Side-chain swaps in a minibinder against an ABC transporter related protein

The binder covered a surface of loops, helices and a few strand residues on an ABC transporter related protein from Thermoproteaceae, with exposed nonpolar side chains lying among charged ones. The target sequence, possibly one domain of the protein, was: MAPALLQASGLRKSFGGVKALDGVDIEVASGERVAVVGPNGSGKTTLINAITGFVKLDGGAIRLEGRDITRLPPEKRVKLGIARSFQLPSLFWGLTVYENALIASSAAGLRDGAREVLEEFGLWDKRHLRVEELSEGDKKLLDIALAMAARPKLLLLDEPTSSVAAEDKHRLMERLVDIIKSRTTVVFVEHDIEIVEAYATRVVVMAQGRVVATVKPEEVRAVSL

The 92-residue starting binder was: GLSREELEEKVKRTKKVFEEAIKTGEDKSPEARELVKEILEMKDEDMAEVFRLLWDEGVLDELMPELDKNPKNPIFFGIIMLFLGRAIKNSD

Folding the sequences together gives this model.
Amino acid sequence: MAPALLQASGLRKSFGGVKALDGVDIEVASGERVAVVGPNGSGKTTLINAITGFVKLDGGAIRLEGRDITRLPPEKRVKLGIARSFQLPSLFWGLTVYENALIASSAAGLRDGAREVLEEFGLWDKRHLRVEELSEGDKKLLDIALAMAARPKLLLLDEPTSSVAAEDKHRLMERLVDIIKSRTTVVFVEHDIEIVEAYATRVVVMAQGRVVATVKPEEVRAVSL
Amino acid sequence: GLSREELEEKVKRTKKVFEEAIKTGEDKSPEARELVKEILEMKDEDMAEVFRLLWDEGVLDELMPELDKNPKNPIFFGIIMLFLGRAIKNSD
């Protein structure tokens, strides 16, 4: 078996008396698109935040390409190839698509990266629009494009299709899969089981801060019951 | 750059902005806009240090329970994008 790109072992995190992660183990191989599913409060978002370093673990370890990153702050994890998408707040919606891409590509140290990432995601023709003028689907696509400006090894997405019209969800995910192919490994949290079945390569089911099953995408409906 | 005391005041102010945004659901407050303007004018090394302090002092951890209740509060992540971007540029 090839070594895992990401290896998380025994992850624990509590907020007050609530165990948000209660011994989570997950391994992600290069080229996978791993969906993390489960009810609200199952630990999915906390897992994303633990891998990216936004929260400090109470226990466990995280390795990226065999390197222990458990105690590294988020900016050092980004330098090592971990990126996540963020929902842009409304105070950024008055900036143009191009201005947002310039900020993201400059932060990543990419000299001409703004145009490249916008062209890749099909947003170049909309570069002069303010973000507030974009459809919800295009806003989500922009969020992902900004995370991709760093050319990460591992991309983490928190509900990339939420609040997107059904017809646009598939367009968004098809575009993402086409762009990343097998070059970028993805972990995504998602509630829409149809999207998980269509676009994941493997599914991790969480409940109460634990991984309770790992299944193939076509099996996800059976275990979600 | 900024003294330790000045950096810690920025941390306290940033935390206050996050807390108010979570409470009100508003992410365009005058306080948030002013903070963003200041962040954009800060030296990269000072921004990186403020971000490190937000992380070290558990401000990000403290806010996670509210994010779990209202997962999509965008002000938290937007300001974090600004700080993170500058911290990445300054990281070695």

All structures and binding effects described here were computed, and none was measured. Each mutant was built on, and compared with, the best design so far, called the template. Swapped residues always belong to the binder.

The first mutant combined K28->L, W55->L, L60->I and M64->F. On the target, K28 had touched S90, L60 had grazed F54, and M64 had rested on F15, N49 and V55. W55 had lain against target K56, L72, P73 and P74, with hydrogen bonds to G53 and K56. The mutant ranked far worse and was discarded. It had no reliable docked position. Losing the broad tryptophan ring was a plausible cause, although no swap was tested alone.

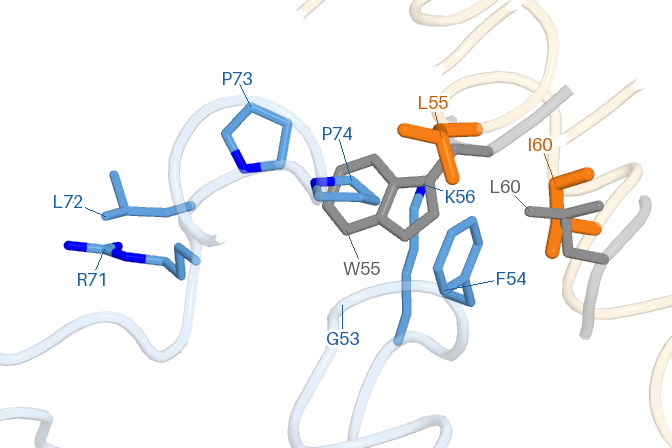
W55->L and L60->I near target G53, F54, K56 and P74, with old side chains in gray, new ones in orange and target residues in blue. Dashes in these pictures mark polar contacts in a single prediction; the text follows the consensus of the predictions, so the two can differ.

The next mutant paired D61->K with P74->Q. D61, in helix 4, had formed a salt bridge with target K13, touched V55 and hydrogen-bonded to the K56 backbone, while the binder's loop residue P74 had leaned on target P89. Predicted affinity was much lower, and the template stayed. The complex could not be modelled with confidence. A lysine facing target K13 may have turned attraction into repulsion.

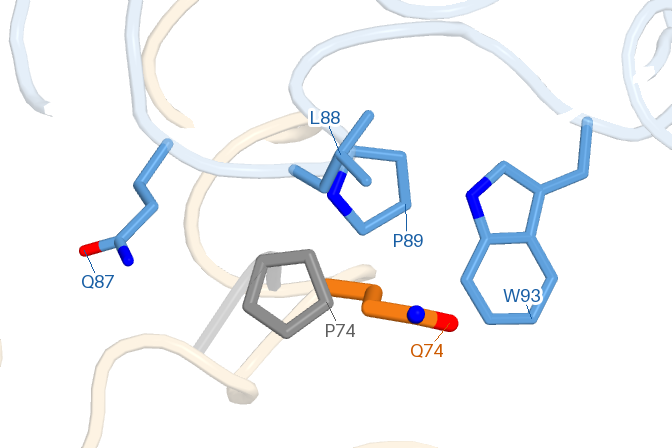
P74->Q beside target Q87, L88, P89 and W93.

G85->V was made alone, at a helix 5 glycine that had only brushed target A107. This mutant was predicted to bind more tightly and became the template. The valine settled against A107, probably filling a gap that glycine, with no side chain, had left beside a nonpolar patch.

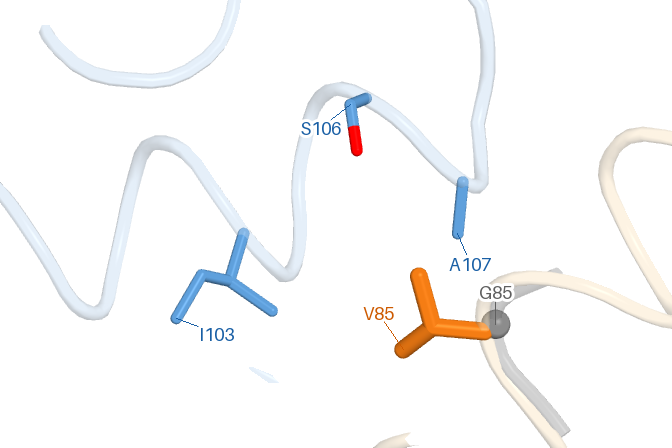
G85->V facing target I103, S106 and A107.

G58->R, P65->S, L82->W and I88->F were introduced together. G58 had skimmed target K56, P65 had contacted F15, and L82 had contacted F92. I88 had sat among target E75, V78, K79 and A107, its backbone hydrogen-bonded to K79. The combination came out far behind in the prediction and was dropped. No dependable pose emerged. The added bulk may have crowded the interface, but the responsible swap could not be identified.

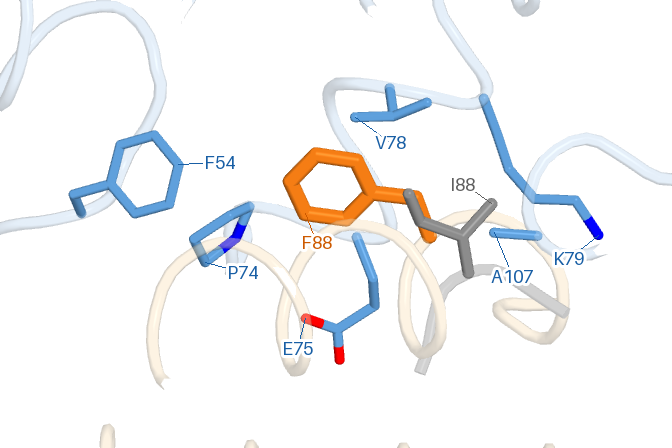
I88->F among target E75, V78, K79 and A107.

Another mutant carried L60->E and K89->R. Both old residues had made only light contact, L60 with target F54 and K89 with S106 and A107. It was predicted to bind far more weakly, leaving the template unchanged. Its placement on the target was uncertain. The arginine preserved a charge, so the likelier culprit was the glutamate, which would be costly to bury beside a phenylalanine.

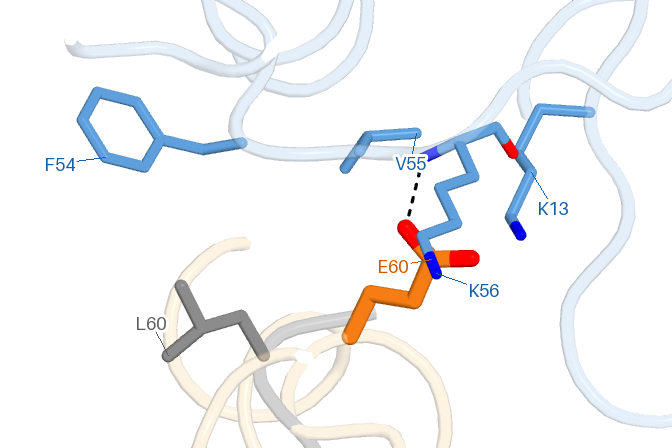
L60->E near target K13, F54, V55 and K56.

P74->G was then paired with F83->M. The proline had rested on target P89 and S90, whereas F83 had no lasting contact with the target. The pair ranked better and was carried forward. G74 barely reached P89, and M83 stayed off the target. Elsewhere, binder R52 no longer sat near the like-charged target K76, and binder S91 left K79. Reduced repulsion or a more flexible loop may have helped, but the contacts gave no clear explanation.

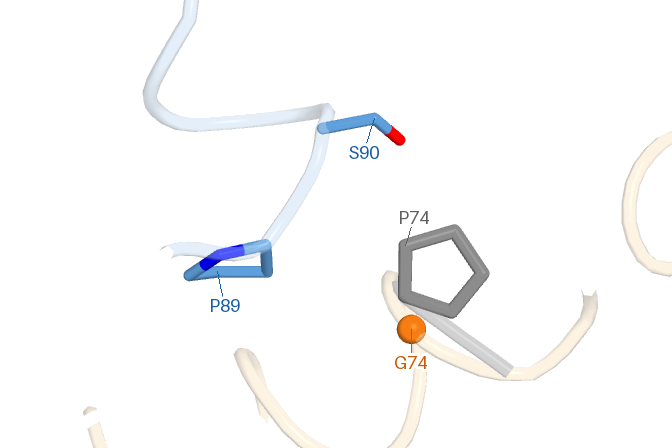
P74->G next to target P89 and S90.

The single swap L60->Y replaced the helix 4 leucine at the edge of target F54. Predicted affinity was lower, so leucine was retained. The tyrosine did pack against F54, and binder V36, M64 and I88 gained contacts with target L91, N49 and K79, respectively. These additions did not account for the decline, and showed that more contact need not improve a prediction.

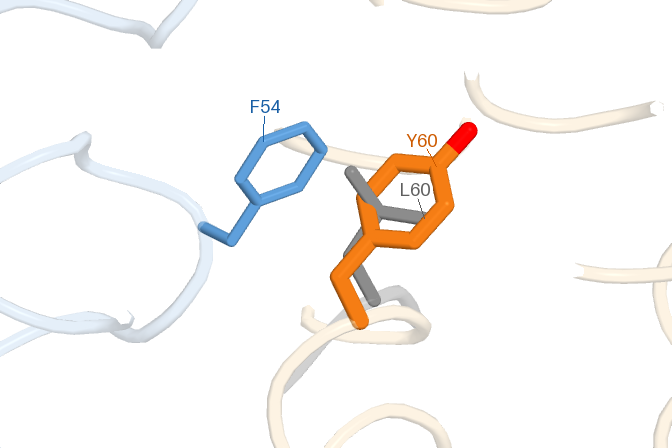
L60->Y beside target F54.

F51->L and I75->K were tested jointly. F51, in helix 3, had pressed on target F54, P74 and E75, and I75 had lightly touched S90 and L91. The mutant was predicted to bind much worse and was set aside. L51 kept only a faint contact with target E75, while K75 lay against P89 and S90. Despite new contacts elsewhere, including a backbone hydrogen bond from binder G78 to target Q87, the smaller leucine may have left the patch under F51 poorly covered. The lysine could also have contributed.

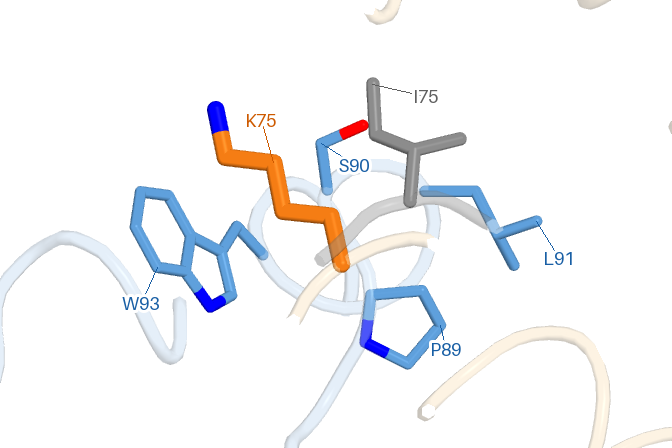
I75->K near target P89, S90, L91 and W93.

G74->S was combined with F76->L. The glycine had grazed target P89, and F76 had made no consistent target contact. This mutant came out ahead in the prediction and took over as the template. S74 only brushed target P89 and S90, L76 remained away from the target, and binder M81 lost its contact with F86. The interface did not explain the gain, which may have arisen within the binder.

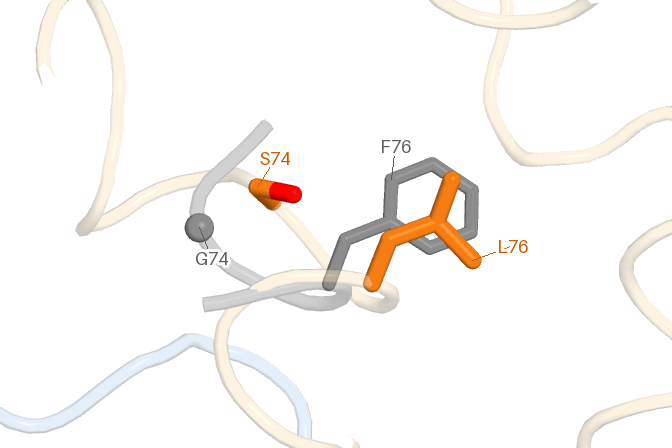
G74->S and F76->L, with no target residue close enough to be drawn.

The following mutant contained D61->N, N73->L, F77->I and A87->V. D61 had held its salt bridge to target K13, N73 had made a backbone hydrogen bond to S90, F77 had lain on P89, and A87 had touched E75. It ranked worse and was not kept. N61 exchanged the salt bridge for a hydrogen bond, L73 lost touch with the target, I77 scarcely reached P89, and V87 stayed on E75. Binder W55 also shifted, losing its hydrogen bond to target G53. Several small losses may have added up.

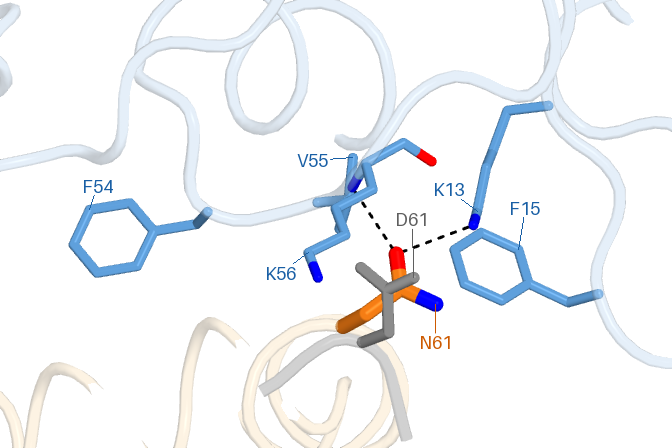
D61->N near target K13, F15, V55 and K56.

D61->N appeared again, with E5->K, L84->H and V85->R. D61 had paired with target K13, and E5 had been clear of the interface. L84 had contacted target F54, P74 and E75, and V85 had contacted F86, I103 and A107. The mutant was predicted to bind more weakly, and the template stood. N61 again hydrogen-bonded to K13, and H84 kept the leucine's partners. R85 bonded to the target S90 backbone and still touched A107, but left F86 and I103, while binder D68 lost T45 and N49. A long, charged side chain may have suited the nonpolar site at 85 poorly.

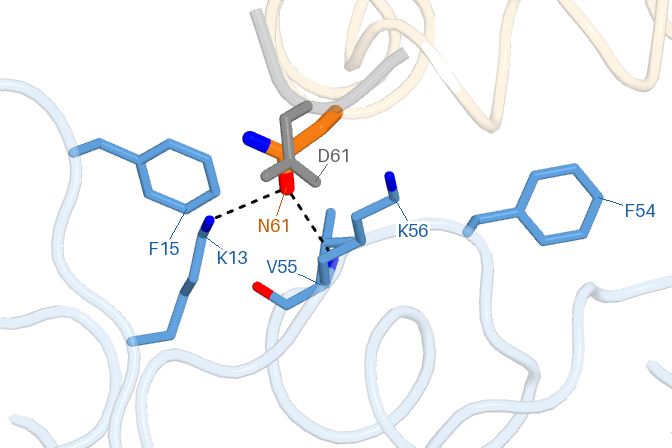
D61->N beside target K13, F54, V55 and K56.

D61->S, I79->V, L82->A and L84->H formed the next set. D61 had bridged to target K13, I79 had rested on L91, L82 had skimmed F92, and L84 had covered F54, P74 and E75. Predicted affinity was higher, and all four swaps entered the template. S61 lost K13 but kept V55 and the hydrogen bond to the K56 backbone. V79 and A82 touched their partners lightly, and H84 retained target F54 and P74. Binder L40, W55 and L60 gained packing on target L91, R71 and F54, respectively, although V85 left I103 and A107. Smaller side chains may have let the binder settle differently. No swap could be credited alone, but the salt bridge evidently was dispensable here.

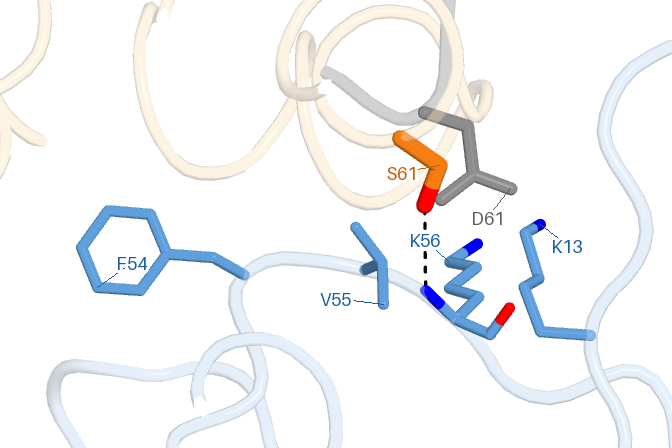
D61->S near target K13, F54, V55 and K56.

I88->Y was tested by itself. The isoleucine had fitted against target E75, V78 and A107, with a backbone hydrogen bond to K79. The mutant came out far behind in the prediction and was rejected. Tyrosine extended to target A108 and A150 but lost E75 and the hydrogen bond, and binder F51 and L60 both came off target F54. The ring was probably too large for the site and displaced neighboring contacts.

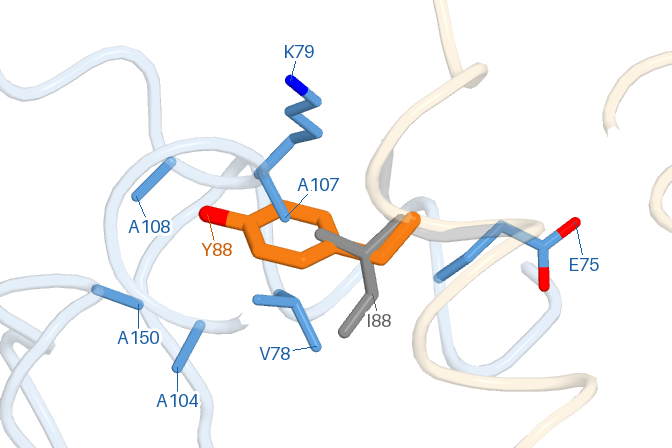
I88->Y among target E75, V78, K79, A107, A108 and A150.

L40->Y, V79->D, M81->L and I88->R were made together. L40 and, faintly, V79 had touched target L91, M81 had lain on F54 and F86, and I88 had occupied its site by V78 and A107. This mutant ranked far worse, and the template was kept. The prediction found no convincing binding position. Charges placed against nonpolar surfaces at 79 and 88 were plausible causes.

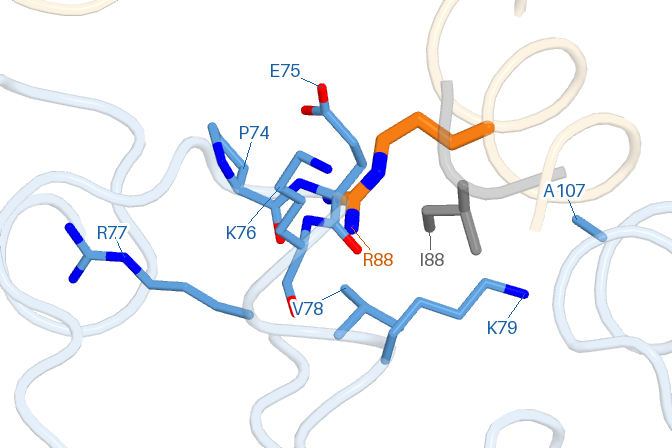
I88->R overlaid on the template's pose, near target E75, V78, K79 and A107.

W55->N was paired with D68->Y. W55 had spanned target K56 and R71 through P74 and hydrogen-bonded to G53 and K56, while D68 had touched T45 and hydrogen-bonded to N49. The mutant was predicted to bind far worse and was not adopted. It could not be placed reliably. Asparagine probably could not cover the tryptophan's footprint, although the tyrosine may have added to the loss.

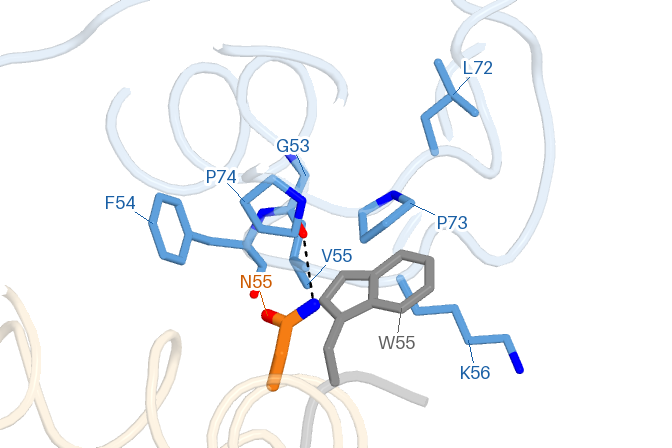
W55->N near target G53, K56, L72, P73 and P74.

The best design overall was the template carrying D61->S, P74->S (by way of glycine), F76->L, I79->V, L82->A, F83->M, L84->H and G85->V. It ranked far better than the start and had a confidently predicted interface. Its sequence was: GLSREELEEKVKRTKKVFEEAIKTGEDKSPEARELVKEILEMKDEDMAEVFRLLWDEGVLSELMPELDKNPKNSILFGVIMAMHVRAIKNSD

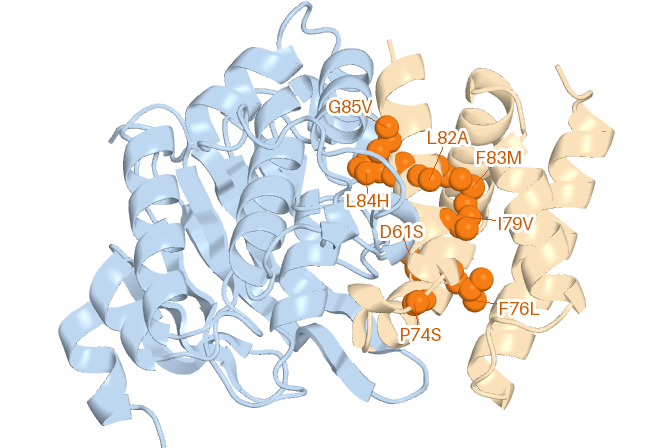
The whole final complex, with the target in pale blue, the binder in pale orange and side chains that differ from the start as orange spheres.

Overall, the predictions favored large aromatics at binder 51 and 55, covering target F54, K56 and the stretch from R71 to E75, although both positions were changed only alongside others. Single swaps supported a compact, branched, nonpolar residue in helix 5, valine over glycine at 85 and isoleucine over tyrosine at 88, and favored leucine over tyrosine at 60. In the final model, binder M64, M81 and H84 also covered target F54, and F77 lay on P89. Polar contacts came from binder S61 to the target K56 backbone, D68 to N49, and K72 to S90 and E136. Small residues were accommodated at binder 61, 74, 79 and 82. The predictions argued against added bulk at 88 and, less directly, against shrinking 51 or 55, placing lysine opposite target K13, or introducing charge at 60, 79, 85 or 88.